Scientist: An exposed leucine sits amid charged residues on one helix of our target, a diguanylate cyclase from Pseudomonadota. We start with a 67-residue minibinder against that site.

The target is: MLRANALLDGLTGVANRRKFDEDLYADWRHCAREGASLALLLVDVDYFKRFNDQYGHQAGDACLKSIAKALVQALRCPYDKVACYGGEEFACLLPNTDLSGAQSIAQRMVDQVRALAIEHLPSGVDPHVTISVGVAALHAAAADASPTDLLKAADLALYEAKRAGRARIACAPSASIE

The starting binder is: SLEKEYKNYKSAEEFVEFLADYYTYKAEELGLDVAPEIRRLVKELAKEGKTALQILRIMSEWIEAQR

The two are predicted to dock like this:
Amino acid sequence: MLRANALLDGLTGVANRRKFDEDLYADWRHCAREGASLALLLVDVDYFKRFNDQYGHQAGDACLKSIAKALVQALRCPYDKVACYGGEEFACLLPNTDLSGAQSIAQRMVDQVRALAIEHLPSGVDPHVTISVGVAALHAAAADASPTDLLKAADLALYEAKRAGRARIACAPSASIE
Amino acid sequence: SLEKEYKNYKSAEEFVEFLADYYTYKAEELGLDVAPEIRRLVKELAKEGKTALQILRIMSEWIEAQR
Repeated sequence: MLRANALLDGLTGVANRRKFDEDLYADWRHCAREGASLALLLVDVDYFKRFNDQYGHQAGDACLKSIAKALVQALRCPYDKVACYGGEEFACLLPNTDLSGAQSIAQRMVDQVRALAIEHLPSGVDPHVTISVGVAALHAAAADASPTDLLKAADLALYEAKRAGRARIACAPSASIE
Repeated sequence: SLEKEYKNYKSAEEFVEFLADYYTYKAEELGLDVAPEIRRLVKELAKEGKTALQILRIMSEWIEAQR
């Protein structure tokens, strides 16, 4: 009830932004203790406003539910998490995952969302709904690294994916090693 | 340094312009009209030898201070 609404997105049932923020710091500390990388995927639904304008908000809500389910199904490990980060944005936390592993999972997400074959005629990118994904990974024990650095790197990468034409992943520049 | 980080771009200048475009986009989302300032600051940070991650930290803080 109130506690469930405080941690979960009411539409999709995945973690909400508050839960994501808590998990980011917890996973960062865990990975730092283990000397491991934490990876982050930031996901936008391509041209989602156009989708709602064309098909209505009920169809938009159903689309977001289907995407969230596809993102969860693309995960490999029980500690991997999906959150609703904004209205049409999702975030995925992948503990103990380097950039290469995160790229694999992100590409699977792009492919699986396209495979849902949800019509999106006004998109201009694809006849079906697509996502764009920014991928970053950092060694959590690296000097001066912080979980907000991971967020910034993933957001830059998401911007690159969109600028390059959407419906794809992009990875943060070499920052994942530093 | 940016020189190691821009290998997916034609030059360090192209990568600096990409970073400037990114922060212009972020500022526009916040309703800020500071594109010339952003371009100048990103170029200066790159000349100082800052890495992409350092520039991301500094510019994020700078934009927040303009709100």

How do they meet?

Colleague: The binder's helices 1 and 3 lie against that leucine, L156, and its neighbours from D149 to R163, with the target's loop residue P173 alongside. All structures and binding outcomes here are computed, and none is measured. Each variant is compared with the baseline, the best design so far.

Scientist: Is the binder improved by Y22F/L53H?

Colleague: It appears not; predicted binding worsens. Y22 on binder helix 1 hydrogen-bonds to the target's D155 and lies against L156 and Y159, while L53 on helix 3 touches D149. The variant removes a hydroxyl and adds a polar ring, but its placement is too uncertain to show which matters.

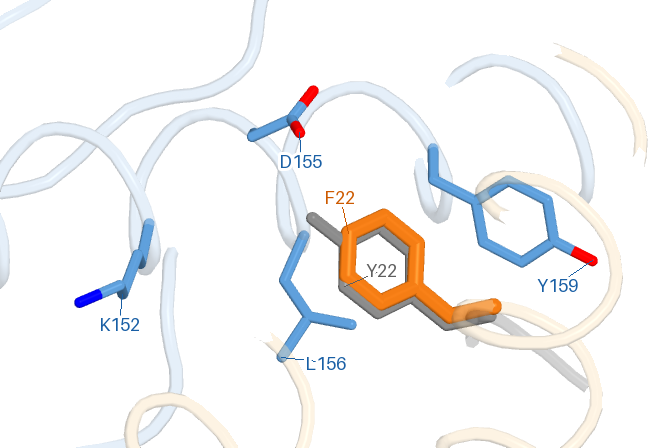
Y22F near target K152, D155, L156 and Y159, with the old side chain gray, the new one orange and target residues blue. Throughout, dashed lines are the polar contacts of just the one model drawn; the text counts only contacts that most of the models share.

Scientist: Briefly, Y6F and binding?

Colleague: Essentially no predicted effect. Y6, in a binder loop, has no lasting contact with the target. Phenylalanine only grazes the target's P173, and the binder sits differently. We keep the baseline.

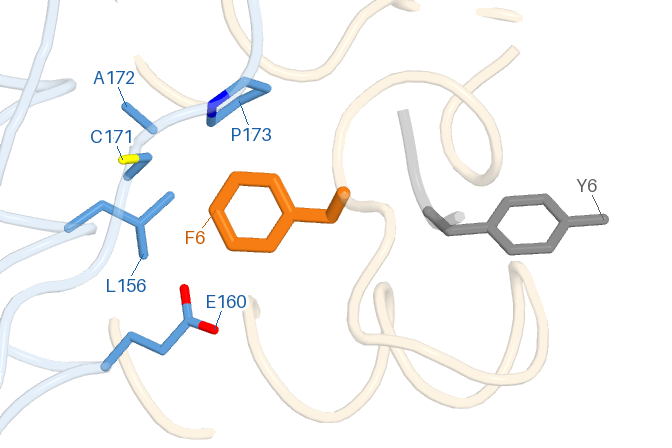
Y6F near target L156, E160, C171, A172 and P173, with the old binder laid onto the new pose.

Scientist: Assume F15L/L56D is introduced. Is binding predicted to drop?

Colleague: Yes, it is. F15 on helix 1 rests against the target's P173, and L56 on helix 3 against K152 and L156. No reliable arrangement emerges for the variant. Burying a carboxylate beside a leucine could be costly, but so could losing the aromatic ring.

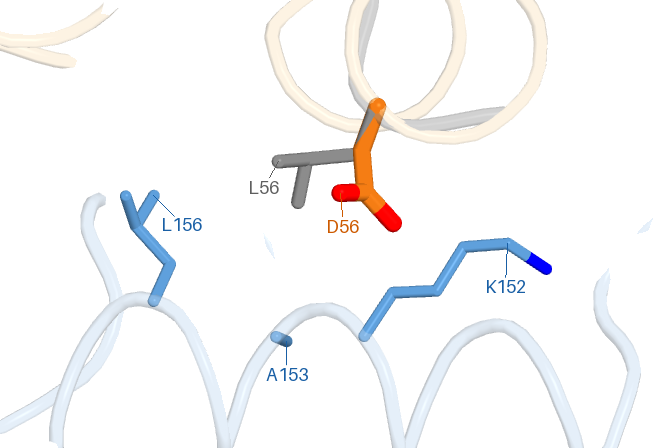
L56D near target K152, A153 and L156, with the variant laid onto the earlier design's pose.

Scientist: What is the expected effect of A52Y?

Colleague: It is expected to enhance binding greatly. On helix 3, alanine reaches only the target's P173. Tyrosine spans A153, L156 and P173 and hydrogen-bonds to the proline's backbone. Covering that nonpolar patch while satisfying a polar group seems to outweigh some lost contact between binder L53 and R57 and target D149. This becomes the baseline.

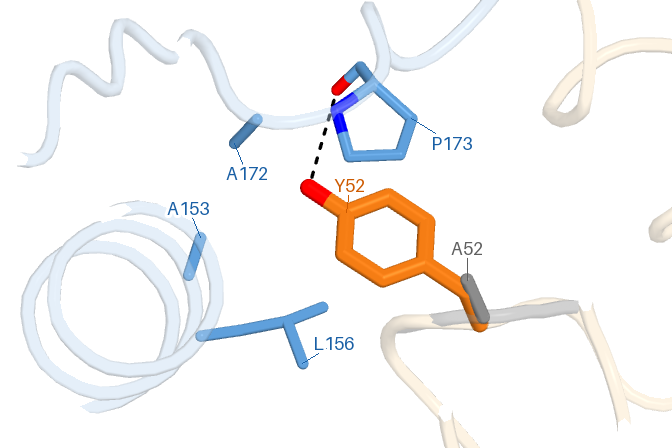
A52Y near target A153, L156, A172 and P173.

Scientist: Does K26A improve the binder?

Colleague: It appears not; predicted binding is far worse. K26 on helix 1 forms a salt bridge with the target's D155, which alanine cannot do. The binder's L56 also loses touch with L156, so the cost may extend beyond one charge pair.

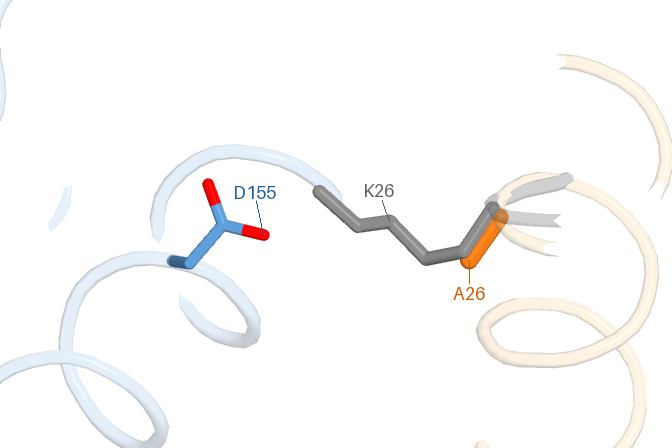
K26A near target D155.

Scientist: In short, what about F15Y/F18I?

Colleague: It impairs predicted binding. Both sit on helix 1. Y15 keeps the contact with target P173, but where F18 covers L156, Y159 and E160, isoleucine reaches only E160. Binder Y52 and L56 also come away from L156, though L56 picks up A153. I suspect the lost ring at 18, but this pair cannot establish that.

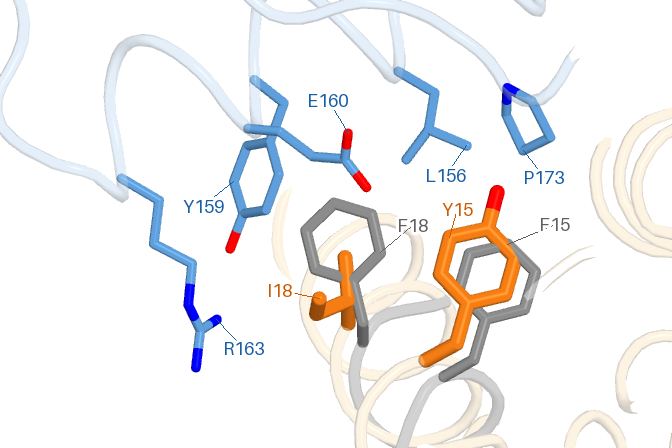
F18I and F15Y near target L156, Y159, E160, R163 and P173.

Scientist: Suppose we make Y52F. Does predicted binding fall?

Colleague: Yes, sharply. Phenylalanine still touches the target's A153, L156 and P173, but has no hydroxyl for the backbone hydrogen bond. Binder L19 and L56 lose contact with L156 too, as L56 gains A153. The hydroxyl probably helps seat the surrounding interface.

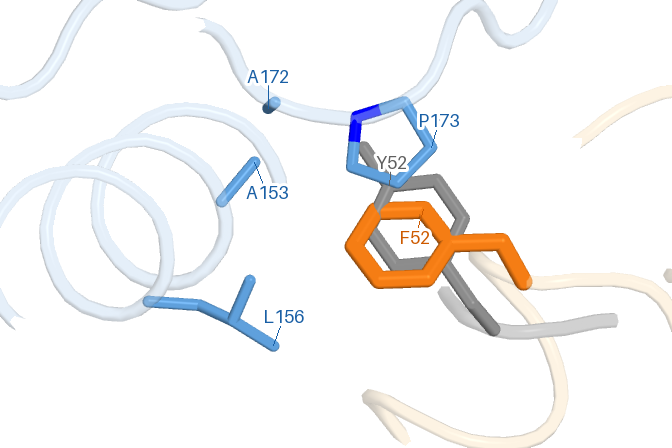
Y52F near target A153, L156, A172 and P173.

Scientist: What should I expect from D21Y?

Colleague: It is expected to diminish binding. D21 on helix 1 forms a salt bridge with the target's R163, whereas tyrosine merely brushes Y159 and R163. This end of the site seems to prefer a complementary charge to extra bulk.

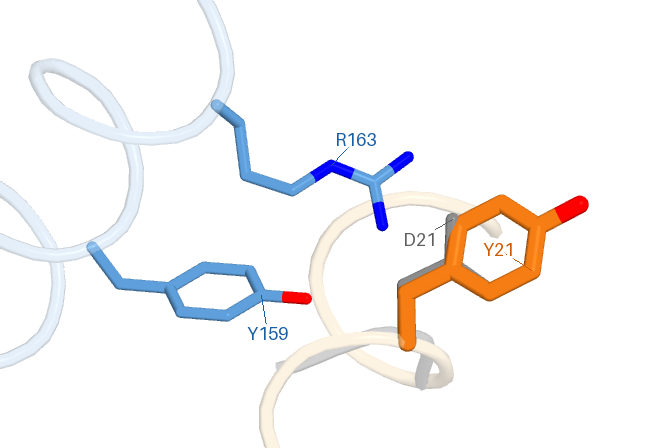
D21Y near target Y159 and R163.

Scientist: Is F15Y/S60D an improvement?

Colleague: It appears so; predicted binding improves. On helix 3, S60 simply touches the target's K152, while aspartate forms a salt bridge with it. Position 15 goes from resting against P173 to skimming L156 and P173. The new charge pair is a plausible cause, though the replacements come together. Binder K26 loses its bridge to D155, so that bridge is apparently not always needed. Both replacements join the baseline.

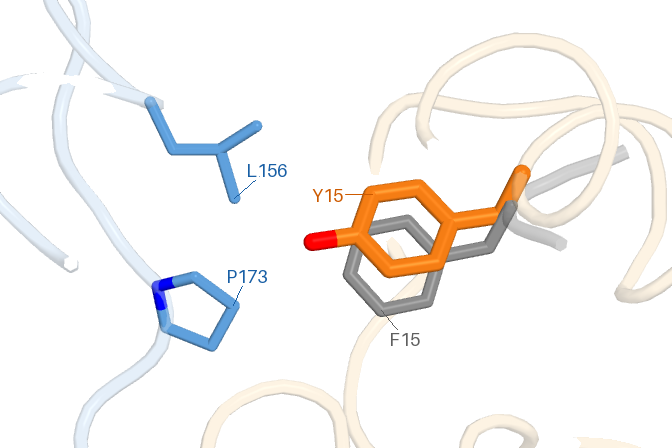
F15Y near target L156 and P173.

Scientist: Briefly, Y22F alone?

Colleague: No real effect is predicted. The ring stays against the target's D155, L156 and Y159. Its hydrogen bond to D155 goes, but binder K26 regains its salt bridge there, perhaps compensating. That casts suspicion on L53H in the earlier pair, although the baseline has since changed. Y22 stays.

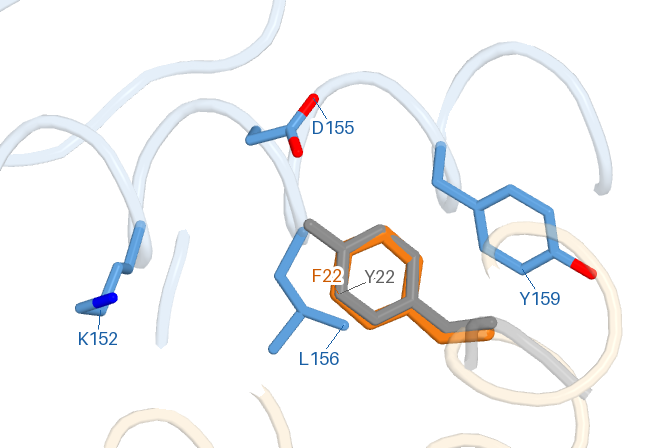
Y22F near target K152, D155, L156 and Y159.

Scientist: Assume we revert position 15 with Y15F. Is a drop predicted?

Colleague: No, binding is predicted to stay about level. Tyrosine's glancing contacts give way to phenylalanine lying against the target's P173 and I177, and binder R57 gains a salt bridge to D144. Since either ring serves, S60D probably accounts for the earlier gain. The baseline keeps Y15.

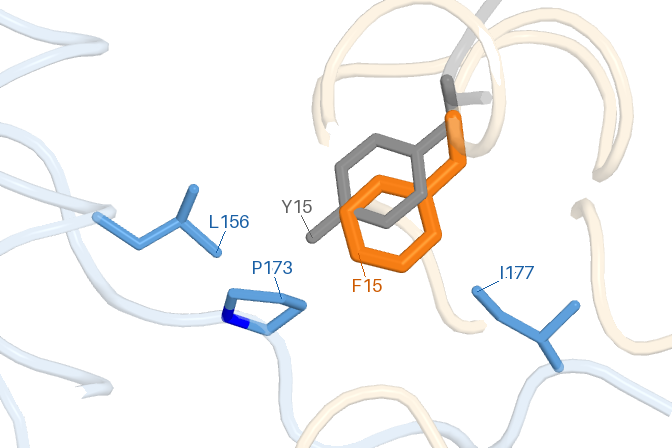
Y15F near target L156, P173 and I177.

Scientist: And the expected effect of K7E?

Colleague: Little or none is expected. Neither lysine nor glutamate at this binder loop position makes steady contact with the target, so the reversed charge seems to have no partner to affect. It is not carried forward.

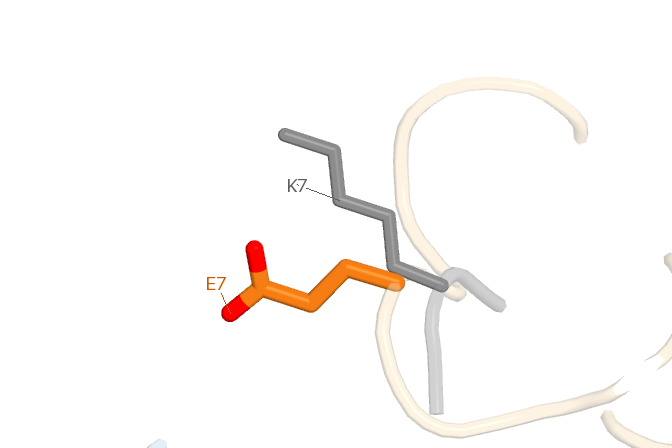
K7E, with no target residue close enough to be drawn.

Scientist: Is the binder better with Y52L?

Colleague: It appears not; predicted binding is much worse. Leucine keeps only the target's P173, giving up A153, L156 and the backbone hydrogen bond. The binder settles differently, and new contacts from its Y22 to K152 and its K26 to D155 do not make up the loss. Position 52 seems to need both tyrosine's reach and its hydroxyl.

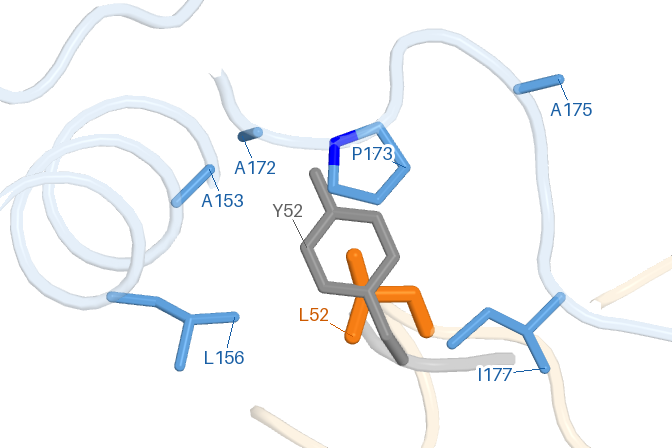
Y52L near target A153, L156, A172, P173, A175 and I177.

Scientist: Y6F/Y9I?

Colleague: It impairs predicted binding. In the binder's loop, Y9 lies against the target's E160 and hydrogen-bonds to it, while isoleucine makes no stable contact. The binder moves, and position 6, previously free of the target, now meets L156, A157, E160, C171, A172 and P173. Binder Y15 gains I177 and R57 bridges to D144, while D21 loses some contact with R163. More contacts need not mean a better design. Y6F alone was neutral on an earlier baseline, so losing Y9 may be the cost.

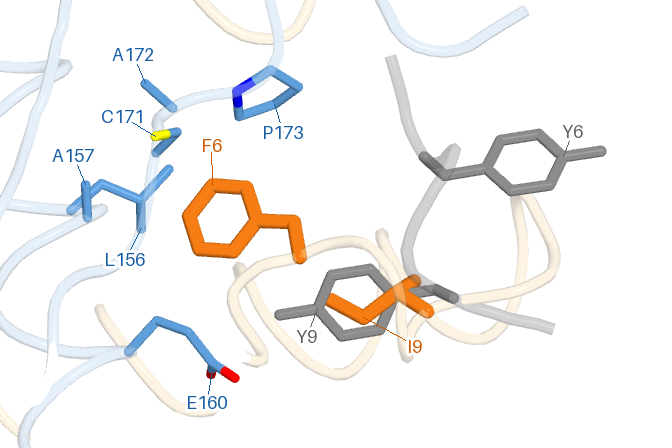
Y6F and Y9I near target L156, A157, E160, C171, A172 and P173, with the old binder laid onto the new pose.

Scientist: Suppose we introduce S1Q/Y15F. Is binding predicted to drop?

Colleague: No, it is predicted to hold roughly steady. The binder's first residue stays clear of the target as either serine or glutamine. F15 again rests against the target's P173, which Y15 only skims, with no evident benefit. The baseline stands.

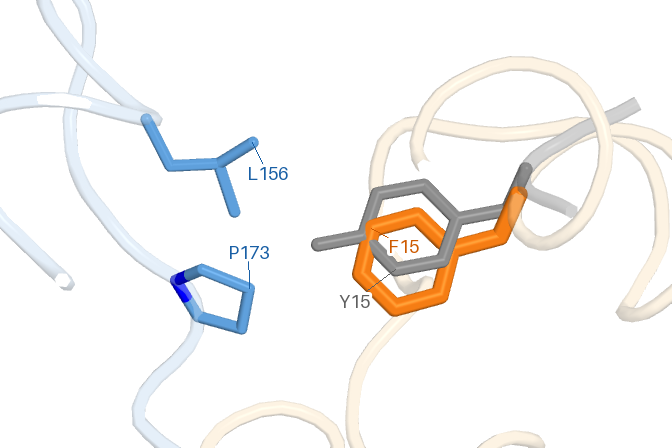
Y15F near target L156 and P173.

Scientist: Which design is best overall?

Colleague: The one carrying F15Y/A52Y/S60D. It is predicted to bind far better than the start, with a confidently modelled interface.

Its sequence is: SLEKEYKNYKSAEEYVEFLADYYTYKAEELGLDVAPEIRRLVKELAKEGKTYLQILRIMDEWIEAQR

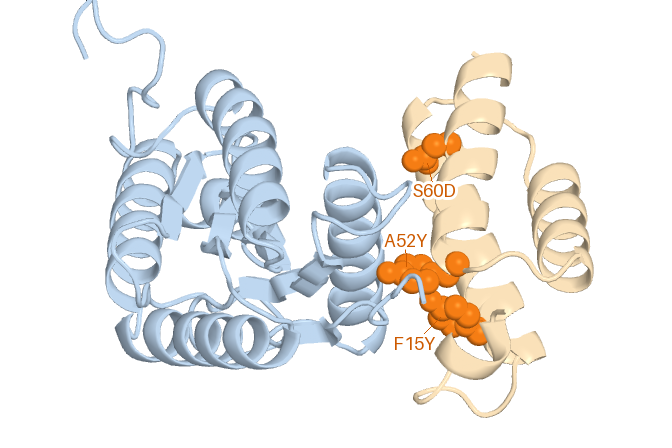
The final complex, with the target pale blue, the binder pale orange and side chains that differ from the start as orange spheres.

Scientist: So what does this target want from a binder?

Colleague: The predictions favor, above all, tyrosine at binder position 52, covering the target's A153, L156 and P173 and hydrogen-bonding to the backbone. Around it they favor a nonpolar face over L156 and Y159, formed by binder F18, L19, Y25, L56 and an aromatic ring at 22, though L19 and Y25 are never varied. Either tyrosine or phenylalanine suits positions 15 and 22.

At the edges they favor complementary partners: binder D21 for target R163, D60 for K152, and probably Y9 for E160, while R57 pairs with D149 in the final model. They also favor keeping K26, even though its bridge to D155 comes and goes.

They disfavor alanine, leucine or phenylalanine at 52, alanine at 26 and tyrosine at 21. Isoleucine at 9 or 18, leucine at 15, histidine at 53 and aspartate at 56 also call for caution, though each appears only in a pair of replacements.